The target was an imm11 family protein from Lachnospiraceae, possibly a single domain of it. The binding site lay mainly on strands, with flanking loops and helical turns.

Target sequence: MYFIMEEDKRIQNRIRFKDIESNVAYEFEDNELSQIQDISVLFMKGNCDSVYPDVIETPVFMVSDRLKVLLEPYDSDVFYRRVALNQVEEQKQKMYWLLLTEKIECLDEKTEYYPNGWNKRIVLNRKRIGTRRIFKVKGIMTPKILVHVDVAESIMRRDFDGISFHPVELCQEEW

The starting design was a 72-residue minibinder with two helices: SFLERLEKVAENMLKAAKQVAKEFQKLIKKNGGKPDEKIPNQIRNAAVLVFSLVIDSFDDVAREERRERRRR

Co-folded model of the target and the binder:
């Protein structure tokens, strides 16, 4: 069983990025390790009560340092690139990581799209996923991070904040 | 290459240090051209952060290069 791991959209007063360029998001989506900077330093705006969720989805998908430490042993084919988030007025520095992994061709034929190309119904082929526990799906409009139930349960047993899990439909057509 | 990655880290950190300086200048202007009592400490902490980020990023590069060699 697999879940889409996303930022919790219900967060109030979520920290915001200051003056982020659109090309930053473009560079991070390509997922080619050699083309992604080893360290990015970004600047934030907010107040002393602004919330830093453990999953940030926009403008670029990244995970908190605490979450990265938990995720790292689950899959050796997942790579991370450091992002330092700076909220200068509040003297807050937070370490985050871009989560970089191969986009897997694991969409089943039952996957449905809207006419504009957005995902209507995502169905994954279990056999094509293999033994992966953290991966991205090739062929969807918005990149999603998928996690195995073992990873999701490990996160939920701890007091991580600002993360949503949505179960994804599987097709187990075999033989 | 390993050397190209280290050079890129240095370039990114120089760029970040310049941006940090600009953010402190904005804070001083916002405070009537005078640094408030917290700014000297904030400058020190930013400098410590920059150096620690360089060290950590070099360690990240070295660790990943070792990991890639083992996978081959």

Its first helix ran past target Gln37, Asp38, Ile39, Val41 and Phe43, and its second crossed the region from target Arg81 to Met95. Every structure and outcome here was an in silico prediction, with nothing measured. Each variant was compared with the baseline, the best design up to that point. Residues belong to the binder unless marked as the target's.

## Variant 1

Asn12Asp, Lys38Arg and Asp56Gly came together. Asn12 had hydrogen-bonded to target Gln37 and the Ile39 backbone, Asp56 had touched target Arg82, and Lys38 had no stable partner. The variant was predicted to bind more weakly. It could not be placed reliably, so the cause remained unclear.

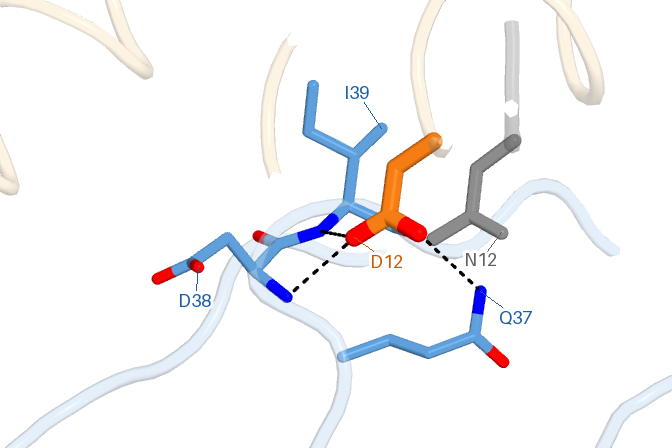
Asn12Asp beside target Gln37, Asp38 and Ile39, with the old side chain gray, the new one orange and target residues blue. Each close-up shows one of several predicted models, with close polar atoms joined by dashes; the description keeps to bonds found in a majority of the models.

## Variant 2

Phe24Leu, Leu49Ile and Val61Trp altered residues lying against target Val88, Gln93 and Asp38, respectively. The modelled interface deteriorated sharply, leaving no dependable pose. Tryptophan's bulk or isoleucine's branching may have disturbed the fit, but neither was tested alone.

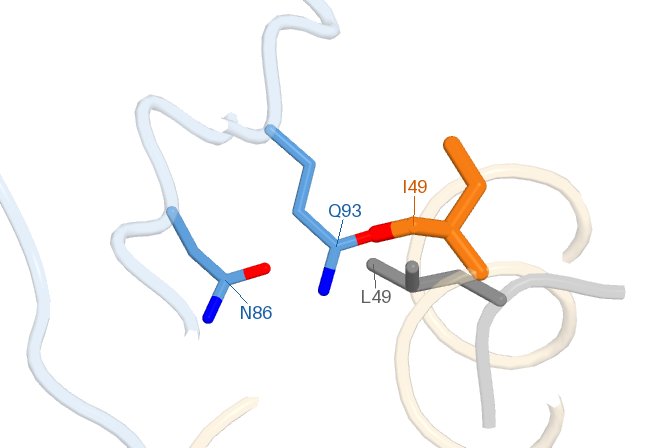
Leu49Ile with target Asn86 and Gln93.

## Variant 3

Arg5His and Glu64Ser replaced the salt-bridge partners of target Asp38 and Arg81, while Ala16Glu and Ser57Thr changed small residues against target Val41 and Ile39. Together they were predicted to be severely damaging. No trustworthy pose emerged; lost ion pairs and a charge beside hydrophobic valine were both plausible causes.

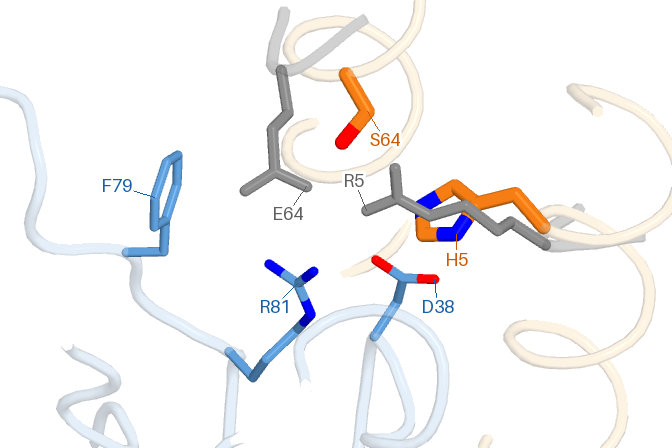
Glu64Ser and Arg5His, laid onto the earlier design's pose, with target Asp38, Phe79 and Arg81.

## Variant 4

Asn12Asp and Asp56Gly returned, now with Met13Leu, where methionine had touched target Ile39 and Val41. This combination was predicted to bind more tightly and became the baseline.

Asp12 hydrogen-bonded to the backbone of target Asp38 despite their like charges, Leu13 kept only target Ile39, and the Gly56 backbone hydrogen-bonded to target Arg82. Lys8 gained a salt bridge to target Asp38. The contrast with variant 1 suggested that the shared mutations depended on what accompanied them.

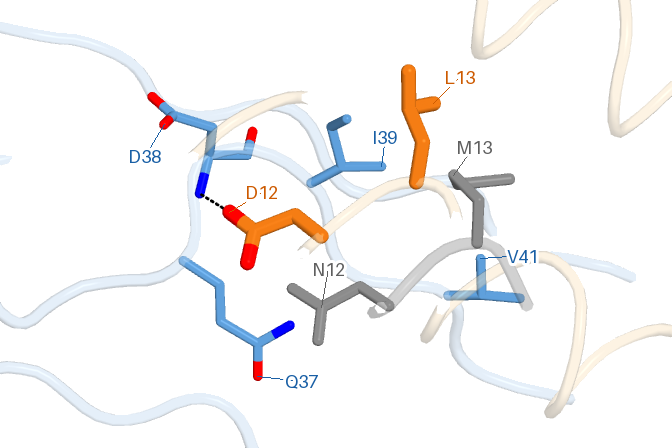
Asn12Asp and Met13Leu with target Gln37, Asp38, Ile39 and Val41.

## Variant 5

Glu23Gln neutralized a residue that paired with target Lys18 and touched target Phe43, and Ser57Arg enlarged one resting on target Ile39. Predicted binding was much worse, with no credible pose. Arginine may have been too large for that spot, and its charge could have been repelled by target Arg82.

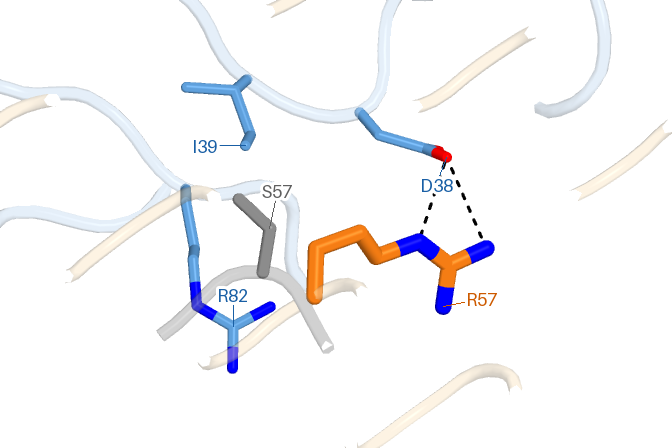
Ser57Arg with target Asp38, Ile39 and Arg82.

## Variant 6

Leu49Phe changed a contact with target Asn86 and Gln93. It came with Lys38Arg, Val54Ala and Ala62Val, all at positions without lasting target contacts. The modelled interface improved greatly, and all four entered the baseline.

Phe49 spread across target Ala84, Gln93, Lys94 and Met95. Ala54 grazed target Ile39, while Arg38 and Val62 stayed free. A flat ring can cover both small hydrophobic groups and the carbon stems of polar side chains, making Phe49 the likeliest contributor, though it was not isolated.

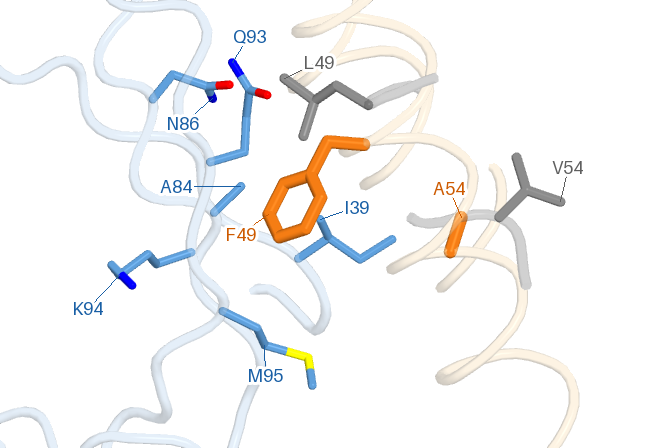
Leu49Phe and Val54Ala with target Ile39, Ala84, Asn86, Gln93, Lys94 and Met95.

## Variant 7

Gln19Phe replaced a hydrogen-bond partner of the target Val41 backbone, and Phe49Tyr added a hydroxyl to the ring lying over target Ala84 and Met95. The pair was predicted to bind far more weakly. Without a reliable pose, a lost hydrogen bond could not be distinguished from a poorly accommodated hydroxyl.

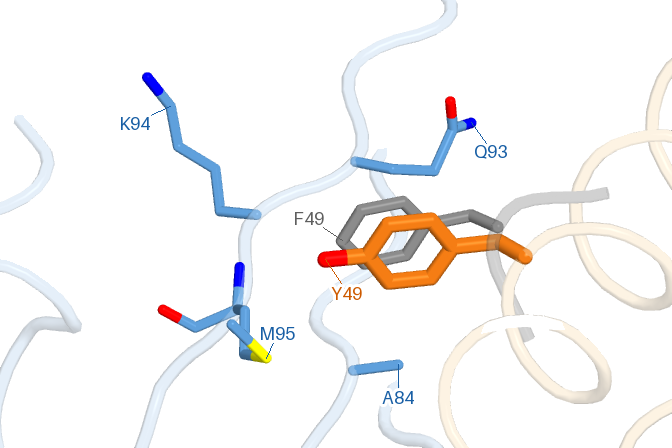
Phe49Tyr with target Ala84, Gln93, Lys94 and Met95.

## Variant 8

Glu23Gln again altered the partner of target Lys18 and Phe43, this time with Phe24Met, at a position now without steady contact. Both were predicted to be tolerated, and the baseline stood. Gln23 lost the salt bridge but still touched target Phe43, and Met24 remained unengaged. The ion pair therefore seemed dispensable, pointing to Ser57Arg as the problem in variant 5.

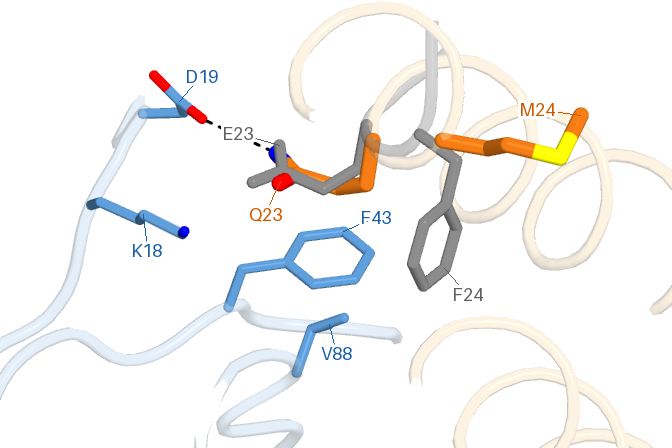
Glu23Gln and Phe24Met with target Lys18, Asp19, Phe43 and Val88.

## Variant 9

Gln19Asn shortened the side chain bonded to the target Val41 backbone, and Ala54Leu enlarged one that skimmed target Ile39. The variant was predicted to bind worse. Asn19 only brushed target Val41 and Phe43, probably too short to keep the hydrogen bond, and Leu54 found no stable contact in compensation.

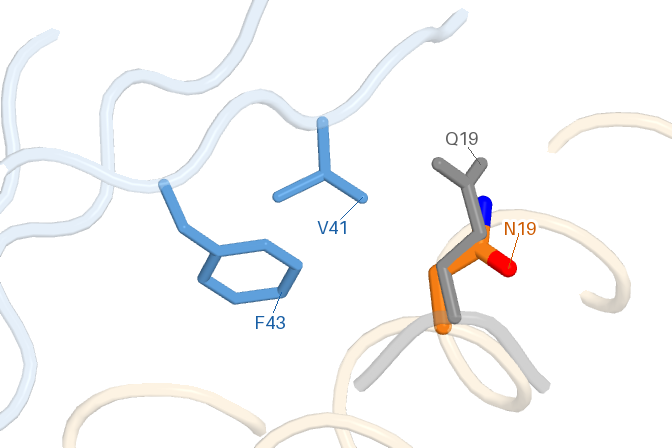
Gln19Asn with target Val41 and Phe43.

## Variant 10

Asn41Gln lengthened a residue at the fringe of target Gln91, while Phe49Val removed the ring covering target Ala84, Gln93, Lys94 and Met95. A large deterioration of the modelled interface followed. Gln41 remained marginal, and Val49 reached only target Ala84 and Gln93. Leaving the rest of that patch uncovered was the probable cost.

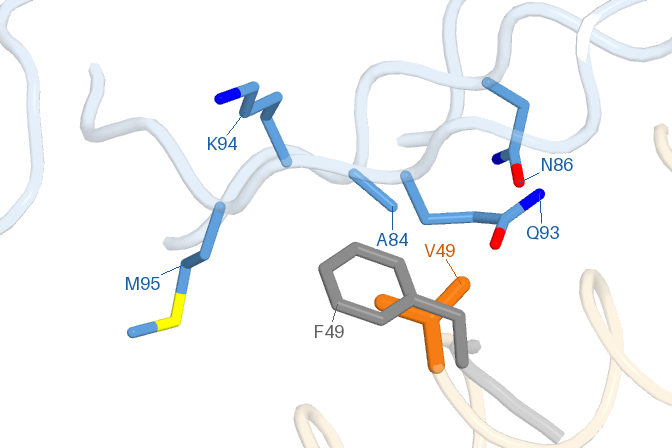
Phe49Val with target Ala84, Asn86, Gln93, Lys94 and Met95.

## Variant 11

Asp12Glu and Asp60Glu each lengthened an acid. Asp12 had touched target Gln37 and bonded to the Asp38 backbone; Asp60 had paired with target Arg82. The change was predicted to be damaging.

Glu12 added a hydrogen bond to the target Ile39 backbone, but Glu60 left Arg82 for target Lys68, close to the negative target Glu72. Gln19 also lost its backbone bond. These losses apparently outweighed the new contacts.

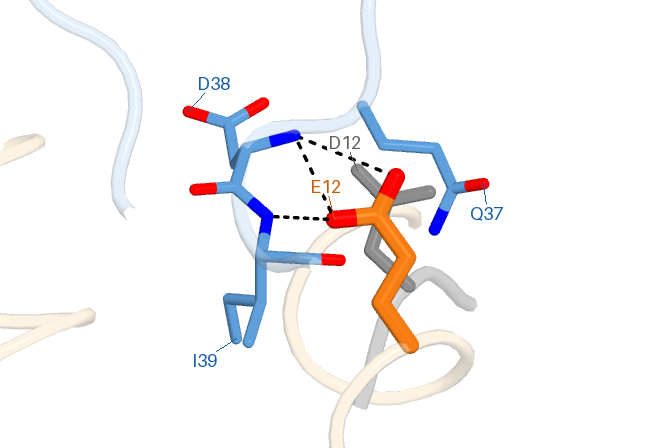
Asp12Glu with target Gln37, Asp38 and Ile39.

## Variant 12

Ala46Ser changed a residue in faint contact with target Asn86 and Gln93, and Asp59Glu one with no regular partner. The design was predicted to bind better, and both mutations were carried forward. Ser46 hydrogen-bonded to target Asn86, while Glu59 stayed free. The likely explanation was a hydroxyl that reached a polar neighbor while adding little bulk.

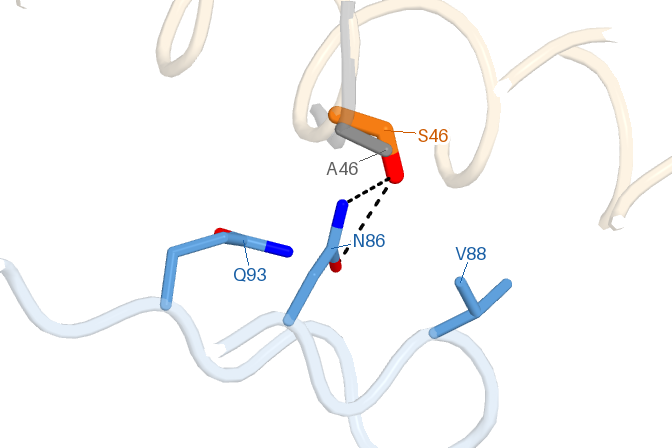
Ala46Ser with target Asn86, Val88 and Gln93.

## Variant 13

Phe49Gln put an amide in place of the ring over target Ala84, Gln93, Lys94 and Met95, and Ala54Phe added a ring where alanine had grazed target Ile39. Predicted binding became much weaker.

Gln49 hydrogen-bonded to target Asn86 and the Leu85 and Lys94 backbones but lost Met95, while Phe54 lay against target Ile39. Polar groups shed water to form such bonds, so these may have been a poor exchange for hydrophobic packing.

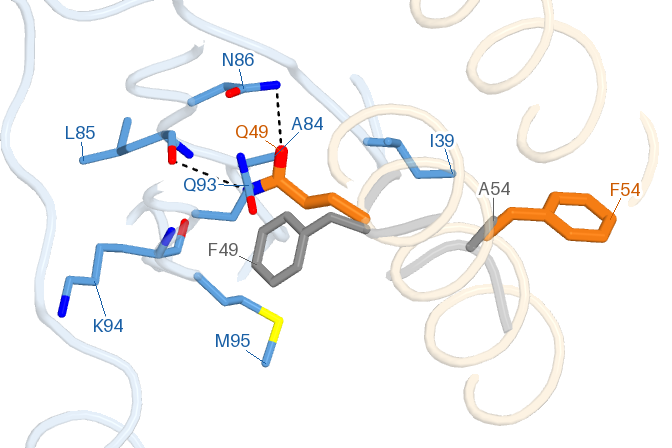
Phe49Gln and Ala54Phe with target Ile39, Ala84, Leu85, Asn86, Gln93, Lys94 and Met95.

## Variant 14

Ala17Ser affected a residue with no persistent contact, and Asn45Asp one hydrogen-bonded to target Gln91. The modelled interface was essentially unchanged, so neither was kept. Ser17 stayed unengaged and Asp45 preserved the bond, presumably because either an amide or a carboxylate can accept a hydrogen bond from glutamine.

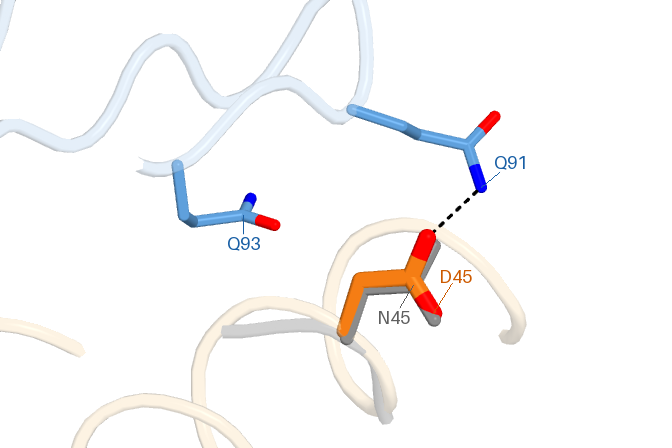
Asn45Asp with target Gln91 and Gln93.

## Variant 15

Gln42Gly removed a side chain that touched target Val88 and Gln91 and bonded to the Glu89 backbone. Ser57Ala trimmed one that touched target Ile39 and bonded to target Arg82. The pair was predicted to be advantageous and joined the baseline.

Gly42 made only glancing contacts, and Ala57 kept target Ile39. Nearby, Arg38, Ile43 and Ser46 settled against target Glu89, Val88 and Asn86, respectively. Smaller side chains may have let the second helix seat more closely, despite the lost hydrogen bonds.

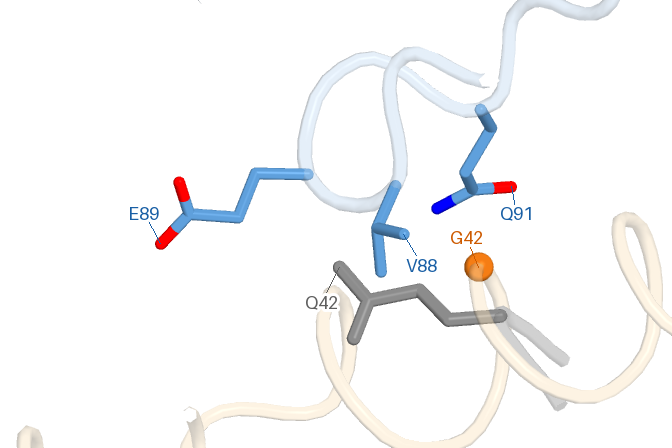
Gln42Gly with target Val88, Glu89 and Gln91.

## Variant 16

Asp12Ala and Phe49Gly removed side chains engaging the target Asp38 backbone and the Ala84 and Met95 patch. Leu27Ile and Gly42Val altered residues beside target Val88. The variant was predicted to bind far worse and had no dependable pose. Losing the ring was a plausible cause, but four simultaneous mutations prevented attribution.

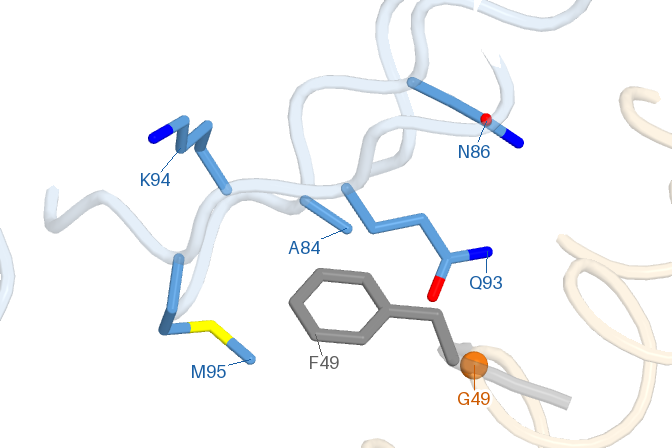
Phe49Gly with target Ala84, Asn86, Gln93, Lys94 and Met95.

## Variant 17

Ile43Met changed a contact with target Val88, and Phe49Leu restored the original residue at the Ala84 and Met95 patch. The modelled interface deteriorated. Met43 held no steady contact, and Leu49 touched target Ala84 and Gln93 but missed Lys94 and Met95. Reduced hydrophobic coverage at either position could have been responsible.

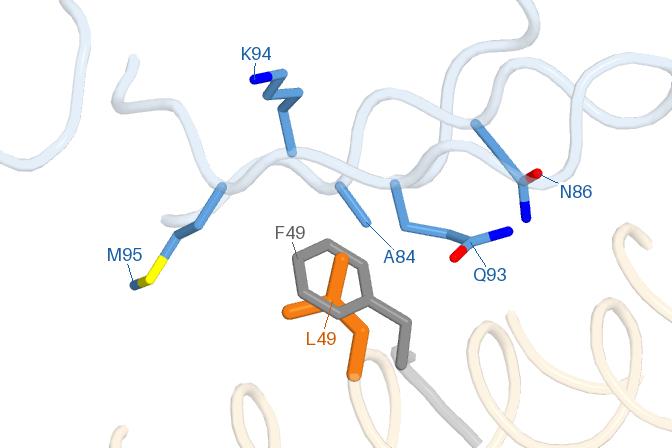
Phe49Leu with target Ala84, Asn86, Gln93, Lys94 and Met95.

## What the target wanted

The best design was variant 15, predicted to bind far more tightly than the start. It carried Asn12Asp, Met13Leu, Lys38Arg, Gln42Gly, Ala46Ser, Leu49Phe, Val54Ala, Asp56Gly, Ser57Ala, Asp59Glu and Ala62Val.

Final sequence: SFLERLEKVAEDLLKAAKQVAKEFQKLIKKNGGKPDERIPNGIRNSAVFVFSLAIGAFEDVVREERRERRRR

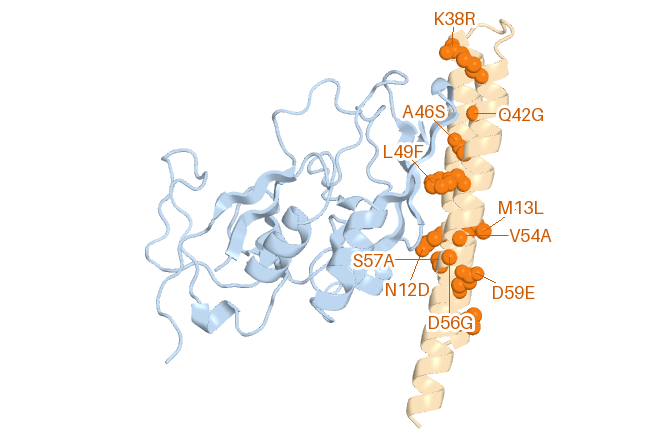
The final complex, with the target pale blue, the binder pale orange and side chains that differ from the start as orange spheres.

The predictions favored a hydrophobic center on the second helix: phenylalanine at 49 over target Ala84, Gln93, Lys94 and Met95, supported by Val50 against target Val41, Leu53 against target Ile39 and Met95, and Ile43 against target Val88. Around it they favored small residues at 42, 54, 56 and 57, a serine at 46 for target Asn86, and an aspartate at 60 for target Arg82.

On the first helix, the favored arrangement placed Lys8 and Asp12 at target Asp38, Ala16 and a full-length Gln19 at target Val41, and Val20 at target Phe43. The charges at 23 and 45 appeared to matter little.

The predictions argued against smaller or more polar residues at 49, bulk at 54 or 57, and lengthening the acids at 12 and 60 together. Because mutations always came in groups, these preferences remained inferences, with the most consistent support for phenylalanine at 49.